# Antibody substitutions against dihydroorotate dehydrogenase

The target is dihydroorotate dehydrogenase from Gammaproteobacteria: MELSVTTTMQIILCNCPDEQIAEQIARQLLSMQQAACINILPGVRSIYRWQGQIETSVEVAMLIKAPVAQFDAISQTICRLHPYTVPEIIAVPVTQGFLPYLHWVNEECLPNE

The starting Fv, with its heavy (HC) and light (LC) chains each numbered sequentially: VH: QVQLQESGPGLVKPSETLSLTCTVSGFSILYSKVHWVRQAPGKGLEWLGVILNYGLYEYNTPFTSRLTISVDTSKNQFSLKLSSVTAADTAVYYCARAEENGLAHWGQGTLVTVSS VL: EIVLTQSPDFQSVTPKEKVTITCRASQSVETSLHWYQQKPDQSPKLLIKHATTLVSGIPSRFSGSGSGTDFTLTINSLEAEDAATYYCQQQYSNPDTFGQGTKLEIK

Predicted starting complex, target first:
Amino acid sequence: MELSVTTTMQIILCNCPDEQIAEQIARQLLSMQQAACINILPGVRSIYRWQGQIETSVEVAMLIKAPVAQFDAISQTICRLHPYTVPEIIAVPVTQGFLPYLHWVNEECLPNE
Amino acid sequence: QVQLQESGPGLVKPSETLSLTCTVSGFSILYSKVHWVRQAPGKGLEWLGVILNYGLYEYNTPFTSRLTISVDTSKNQFSLKLSSVTAADTAVYYCARAEENGLAHWGQGTLVTVSS
Amino acid sequence: EIVLTQSPDFQSVTPKEKVTITCRASQSVETSLHWYQQKPDQSPKLLIKHATTLVSGIPSRFSGSGSGTDFTLTINSLEAEDAATYYCQQQYSNPDTFGQGTKLEIK
Repeated sequence: MELSVTTTMQIILCNCPDEQIAEQIARQLLSMQQAACINILPGVRSIYRWQGQIETSVEVAMLIKAPVAQFDAISQTICRLHPYTVPEIIAVPVTQGFLPYLHWVNEECLPNE
Repeated sequence: QVQLQESGPGLVKPSETLSLTCTVSGFSILYSKVHWVRQAPGKGLEWLGVILNYGLYEYNTPFTSRLTISVDTSKNQFSLKLSSVTAADTAVYYCARAEENGLAHWGQGTLVTVSS
Repeated sequence: EIVLTQSPDFQSVTPKEKVTITCRASQSVETSLHWYQQKPDQSPKLLIKHATTLVSGIPSRFSGSGSGTDFTLTINSLEAEDAATYYCQQQYSNPDTFGQGTKLEIK
């Protein structure tokens, strides 16, 4: 029996305008069992081009730990709650992990019962 | 200046498809959340669906089989199609643009009556 | 689906009085709750976003409070022009839902 080796985890990166929005999104993702853990990092300075102008803002970053299969569901939840119409939602694959942790992430995202 | 204007037929026969357009100006159609909401005469507000971006749409559960929401960037228009209509679909239909998720800008609404 | 229940359904009110309207959610919506005013034959107008934030251009006699499941819209000194139907709306989870509305009339 192969445990956790076939379960692929990702880290989804998403920036929010403030901690309140990030916390709201994080709680919804956990409530819907789409992610197992969200790290919220304040103090992010973002510099980007938007509608022909270079913009600067202070944001809050989220690191979302979830099975790869949850990407579309997580994106839908973020887009509903996020004040930006095109929020940053990008994923980095987890190539190695402590197997009990990977197993825990997968189990937390399984439907109850 | 943000503006939304609904347009469509005033009368639709039962079992046919209701088609509405929302013509917009004063904001980027690509970077906006636009909702469709209706109100039957004398009744409350009923949410129909939203365009979150080009590839993401959400529909209210009872409408998932009958409702299609789309966008045409070349015409600055959002569209709604509701198939297999009945008298229960008689309502004023609104499009509304969200600002930080609150529906800050509403069209004037267009009445659609479903009758033989 | 999250059900929003407003109270009262109808209230006859006197100008200058303080009026409160409540909205109760069947489950927590955190602060993803908005308040709208609708006058006869007009489109809804956003008053309060995110439970407590007064929208620019809305008179300061309007205020919102609450989080989670219990929310209140307050009009601190009612004016005749405030006769309207008021709706709460949640956007916490799909589908968006509205309360059934609260109609205020002037005595």

All structures and binding outcomes here come from computation, not experiment.

## Candidate 1: HC S28->D and HC Y31->D

HC S28->D with HC Y31->D is predicted to diminish binding, so the starting design remains the current lead. In CDR-H1, S28 has no stable contact, while Y31 rests against target W50 and V86. Losing that ring beside two hydrophobic residues is a plausible cost, but the candidate cannot be placed reliably, so its contacts are unknown.

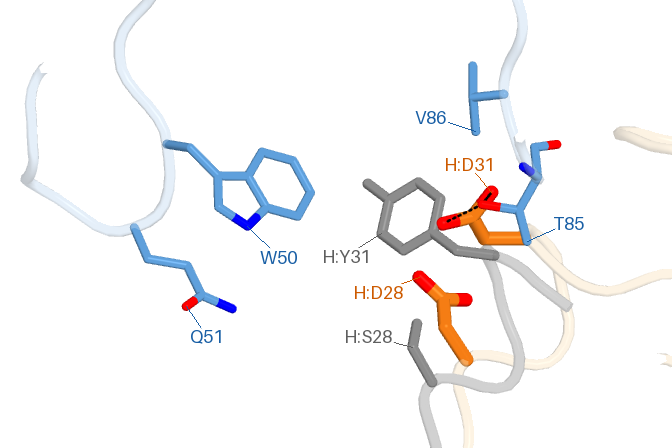
HC Y31->D and S28->D near target W50, Q51, T85 and V86, with old side chains gray, new ones orange and target residues blue. The close-ups each come from a single predicted structure, whose polar contacts are dashed; the description keeps to bonds found in a majority of the models.

## Candidate 2: HC Y31->F and HC N101->R

Pairing HC Y31->F with HC N101->R is far inferior by the score. The first substitution removes only a hydroxyl. The second puts a long, charged side chain where a small CDR-H3 amide hydrogen bonds to the backbone of target L81. That makes arginine the likelier culprit, though there is no dependable pose to check.

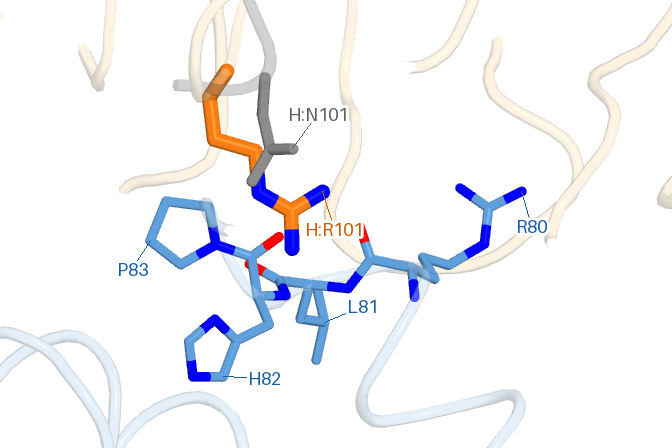
HC N101->R laid onto the earlier design's pose, beside target R80, L81, H82 and P83.

## Candidate 3: HC S32->A and LC Q91->H

HC S32->A plus LC Q91->H is predicted to boost binding, and both enter the current lead. LC Q91 bonds to target R80 through its own backbone, whereas H91 lies against R80 and hydrogen bonds to that residue's backbone. HC A32 merely grazes target T85, where serine had no lasting contact, so the histidine ring probably matters more.

Elsewhere, HC E58 gains packing with target R80 and LC Y92 with target Q24, while LC S32 loses its bond to Q24.

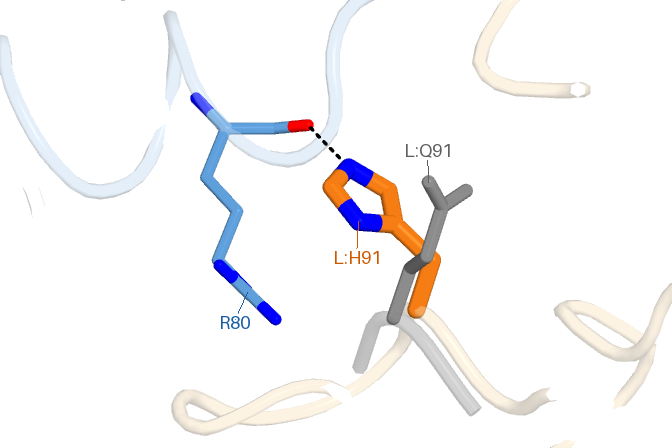
LC Q91->H beside target R80.

## Candidate 4: HC G55->R and HC L56->F

With HC G55->R and HC L56->F, the design is superior by the score and becomes the current lead. In CDR-H2, a glycine with no regular partner gives way to a salt bridge with target D72. HC L56 touches only target C79, but the broader phenylalanine covers D72, S75, Q76 and C79 along the helix. Charge pairing, wider coverage or both seem to outweigh a lost bond from the HC Y57 backbone to target Q76.

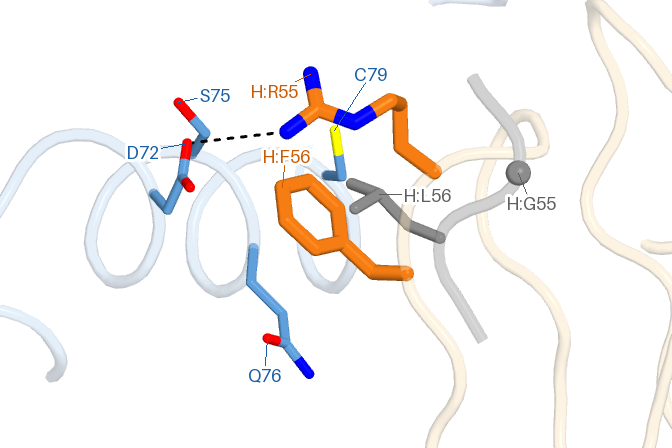
HC L56->F and G55->R with target D72, S75, Q76 and C79.

## Candidate 5: HC N53->L and LC E30->L

HC N53->L and LC E30->L leave predicted binding about unchanged, and neither is kept. HC position 53 trades a hydrogen bond to the target T85 backbone for nonpolar contact with C79 and P87. LC position 30 gives up its salt bridge to target R27 but lies against both Q24 and R27.

LC T31 and S93 gain bonds to target Q24 and R80 respectively, and LC H91 loses one to R80. The gains and losses may simply cancel.

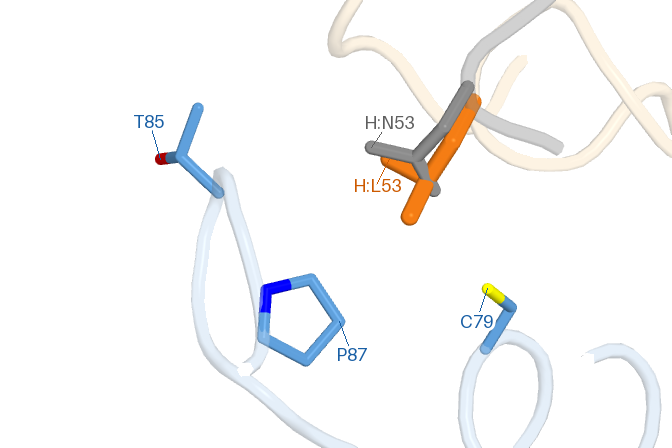
HC N53->L among target C79, T85 and P87.

## Candidate 6: HC L52->I and LC S93->D

The combination of HC L52->I and LC S93->D is inferior by the score. Isoleucine meets target C79 and R80 as leucine does, and aspartate, like serine, only brushes target Q28 and R80. The contacts do not explain the decline.

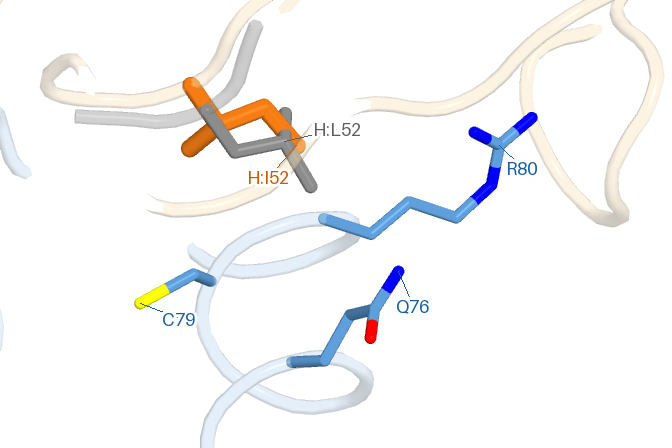
HC L52->I next to target Q76, C79 and R80.

## Candidate 7: HC N101->Q and LC D96->Y

HC N101->Q with LC D96->Y is predicted to diminish binding sharply. In the current lead, HC N101 hydrogen bonds to the backbone of target R80 and L81, and LC D96 forms a salt bridge with R80. Glutamine may be too long for the same bonds, and tyrosine cannot supply the charge. No trustworthy pose emerges to confirm either idea.

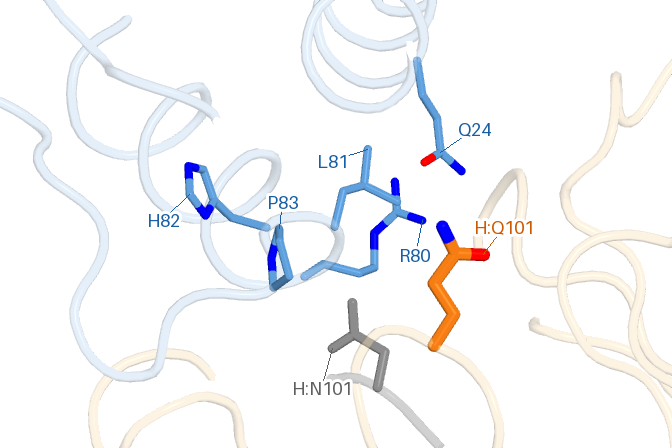
HC N101->Q with target Q24, R80, L81, H82 and P83.

## Candidate 8: HC K33->N and HC E58->W

By the score, HC K33->N with HC E58->W is far inferior. HC K33 reaches the backbone of target C79 and H82 at the end of a helix, where exposed carbonyls typically welcome a positive group. The shorter asparagine only skims target C79 and T85.

Tryptophan lies against target M32, Q76 and R80, but forfeits glutamate's hydrogen bond to Q76 and salt bridge with R80. LC H91 also loses a bond to R80. The added bulk and new backbone bonds elsewhere apparently cannot replace these polar contacts.

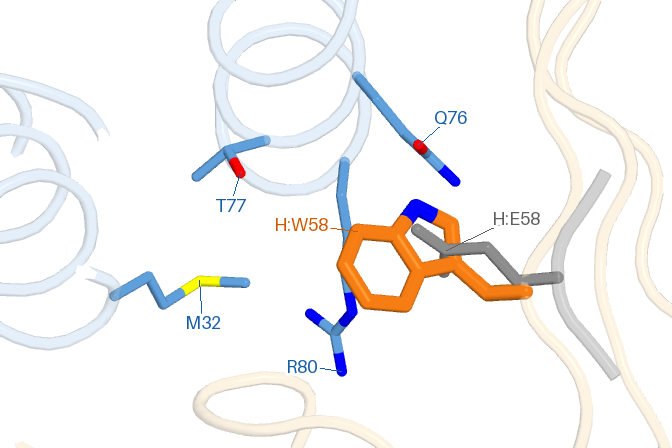
HC E58->W beside target M32, Q76, T77 and R80.

## Candidate 9: HC K33->E and HC N53->F

HC K33->E together with HC N53->F is predicted to diminish binding. Glutamate loses lysine's bonds and hardly reaches target C79. Phenylalanine contacts target C79, T85 and P87 at the price of the T85 backbone bond, and HC N101 lets go of target L81. Both replacements of HC K33 lose its bonds and appear in inferior designs, which suggests the lysine matters, although neither is tested alone.

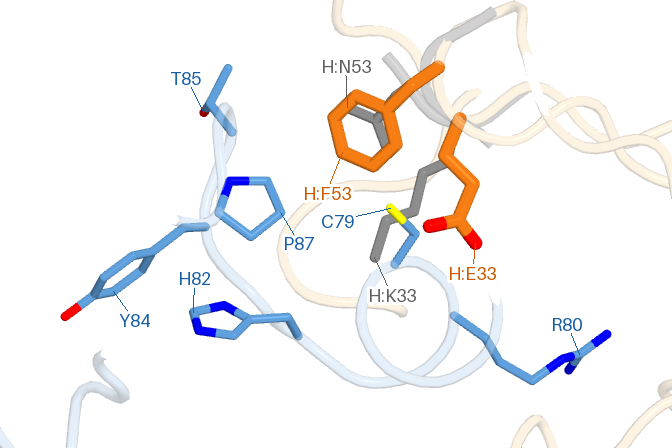
HC N53->F and K33->E with target C79, R80, H82, Y84, T85 and P87.

## Candidate 10: LC S32->T and LC D96->K

LC S32->T plus LC D96->K is far inferior by the score. Serine and threonine both make only glancing contact with target Q24. Lysine, however, replaces the salt bridge to target R80 with a nearby positive charge, so repulsion is the likely problem. LC H91 also loses hydrogen bonds to R80, and LC E30 its salt bridge to target R27.

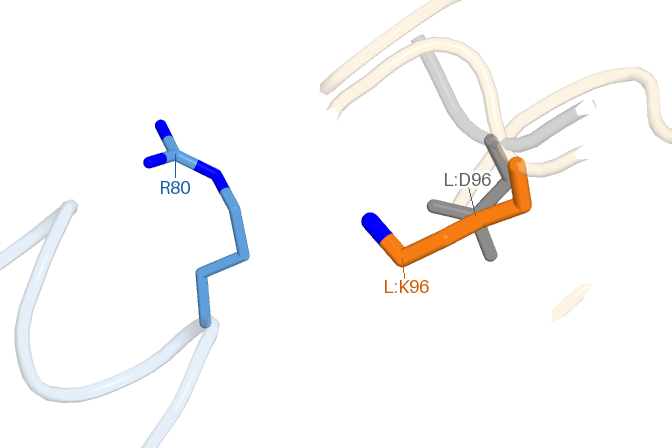
LC D96->K beside target R80.

## Candidate 11: HC F56->W and LC H91->T

HC F56->W and LC H91->T are predicted to diminish binding greatly. The larger ring retains target S75, Q76 and C79 but no longer covers D72. Threonine scarcely reaches target R80 and L81, abandoning histidine's packing and hydrogen bonds at R80. That looks like the larger loss, and a regained bond from LC S32 to target Q24 does not appear to offset it.

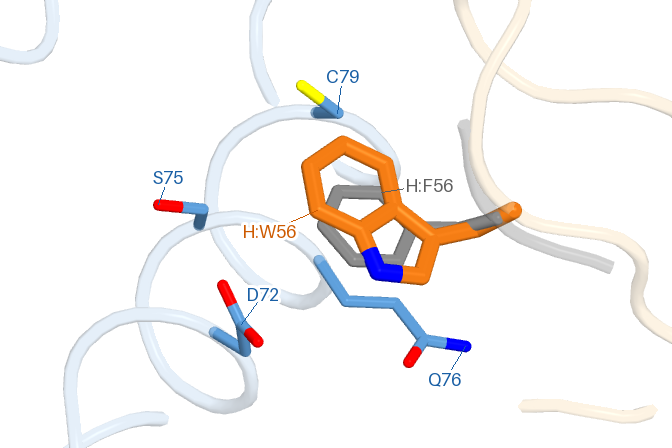
HC F56->W with target D72, S75, Q76 and C79.

## Candidate 12: HC R55->G, HC F56->K and LC H91->Q

Combining HC R55->G, HC F56->K and LC H91->Q gives a design far inferior by the score. It removes the arginine paired with target D72, the ring covering the adjacent helix surface and the histidine against target R80. Its pose is too uncertain to read, but the outcome fits the idea that some or all of these contacts support the current lead.

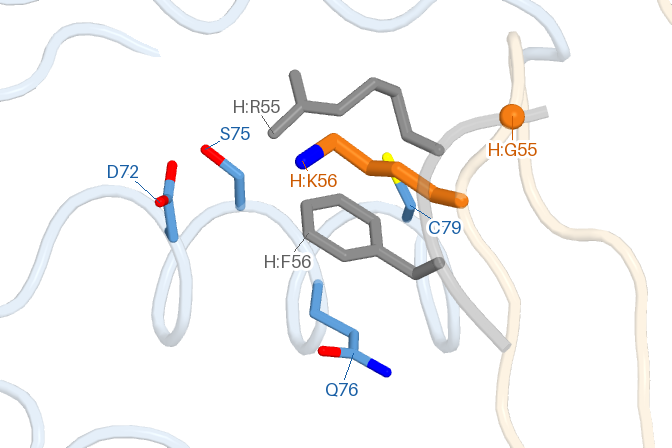
HC F56->K and R55->G near target D72, S75, Q76 and C79.

## Candidate 13: LC E30->D and LC Y92->R

LC E30->D with LC Y92->R is about level by the score, so the current lead stands. The shorter acid stays against target Q24 but loses the R27 salt bridge. Arginine gives up tyrosine's contact with target Q24 while still touching and hydrogen bonding to Q28. This part of the interface seems fairly tolerant.

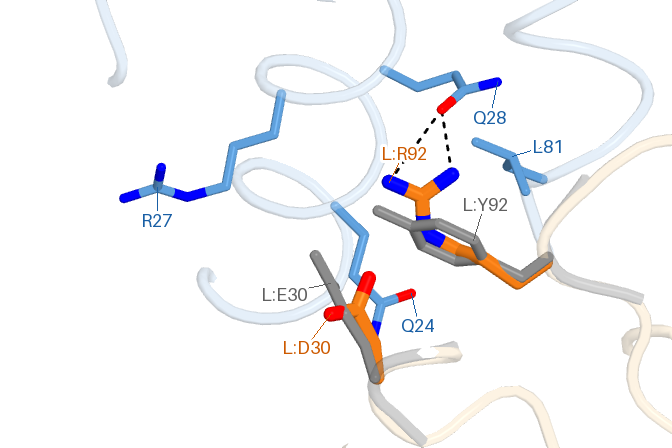
LC Y92->R and E30->D with target Q24, R27, Q28 and L81.

## Candidate 14: HC A32->S, LC E30->Y and LC S93->D

HC A32->S, LC E30->Y and LC S93->D are together predicted to boost binding, and all pass into the current lead. HC position 32 returns to serine, with no stable contact before or after. LC Y30 rests on target Q24 and R27 in place of the R27 salt bridge. LC D93 turns fleeting contacts into a hydrogen bond to target Q28 and another, from its own backbone, to R80.

LC T31 and Y92 gain bonds to target Q24, and Y92 also meets L81. Some contacts lapse, including an LC H91 bond to target R80. LC D93 makes neither of its bonds in candidate 6, so its value probably depends on the accompanying substitutions.

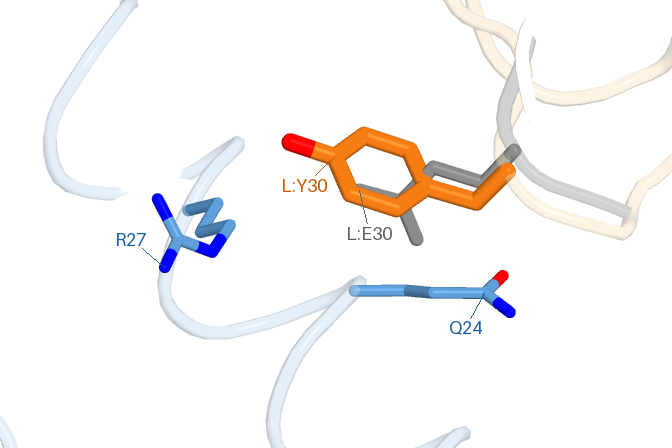
LC E30->Y beside target Q24 and R27.

## Candidate 15: HC R55->N and LC D96->Y

HC R55->N with LC D96->Y is far inferior by the score. Asparagine finds no steady partner where arginine paired with target D72. Tyrosine leans on target R80 but cannot balance its charge as aspartate does. Hydrogen bonds shift elsewhere, yet the lost salt bridges are the simplest explanation. Every candidate that replaces LC D96 falls far behind, though always alongside another substitution.

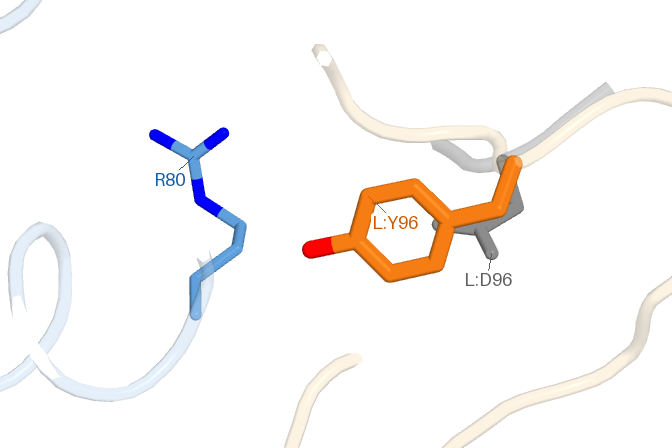
LC D96->Y beside target R80.

## The final design and what the target wants

The overall best is candidate 14: VH: QVQLQESGPGLVKPSETLSLTCTVSGFSILYSKVHWVRQAPGKGLEWLGVILNYRFYEYNTPFTSRLTISVDTSKNQFSLKLSSVTAADTAVYYCARAEENGLAHWGQGTLVTVSS VL: EIVLTQSPDFQSVTPKEKVTITCRASQSVYTSLHWYQQKPDQSPKLLIKHATTLVSGIPSRFSGSGSGTDFTLTINSLEAEDAATYYCQQHYDNPDTFGQGTKLEIK

It carries HC G55->R, HC L56->F, LC E30->Y, LC Q91->H and LC S93->D. It is far superior to the start by the score, and its interface is predicted with moderate confidence.

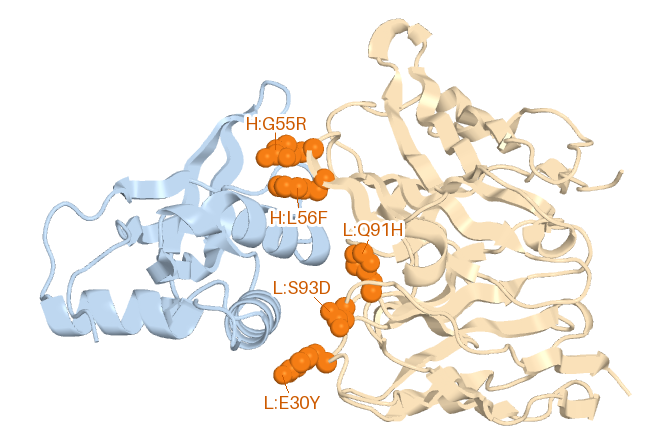
The whole final complex, with the target pale blue, the binder pale orange and side chains that differ from the start as orange spheres.

The predictions favor surrounding target R80 with acids at LC 96 and HC 58, histidine at LC 91 and leucine at HC 52. They also favor hydrogen bonds to the target backbone where that helix ends, from a long lysine at HC 33 and a compact asparagine at HC 101. Along the helix, the preferred pair is arginine at HC 55, facing target D72, and phenylalanine at HC 56, over target S75, Q76 and C79.

There is more freedom around target Q24, R27 and Q28, where the best design uses tyrosines at LC 30 and 92 and aspartate at LC 93.

Because the substitutions come in groups, each position's role is an inference. Even so, the predictions argue against a positive or neutral replacement for LC D96, against acids in place of HC S28 and Y31, and against trading the central salt bridges and backbone bonds for bulk.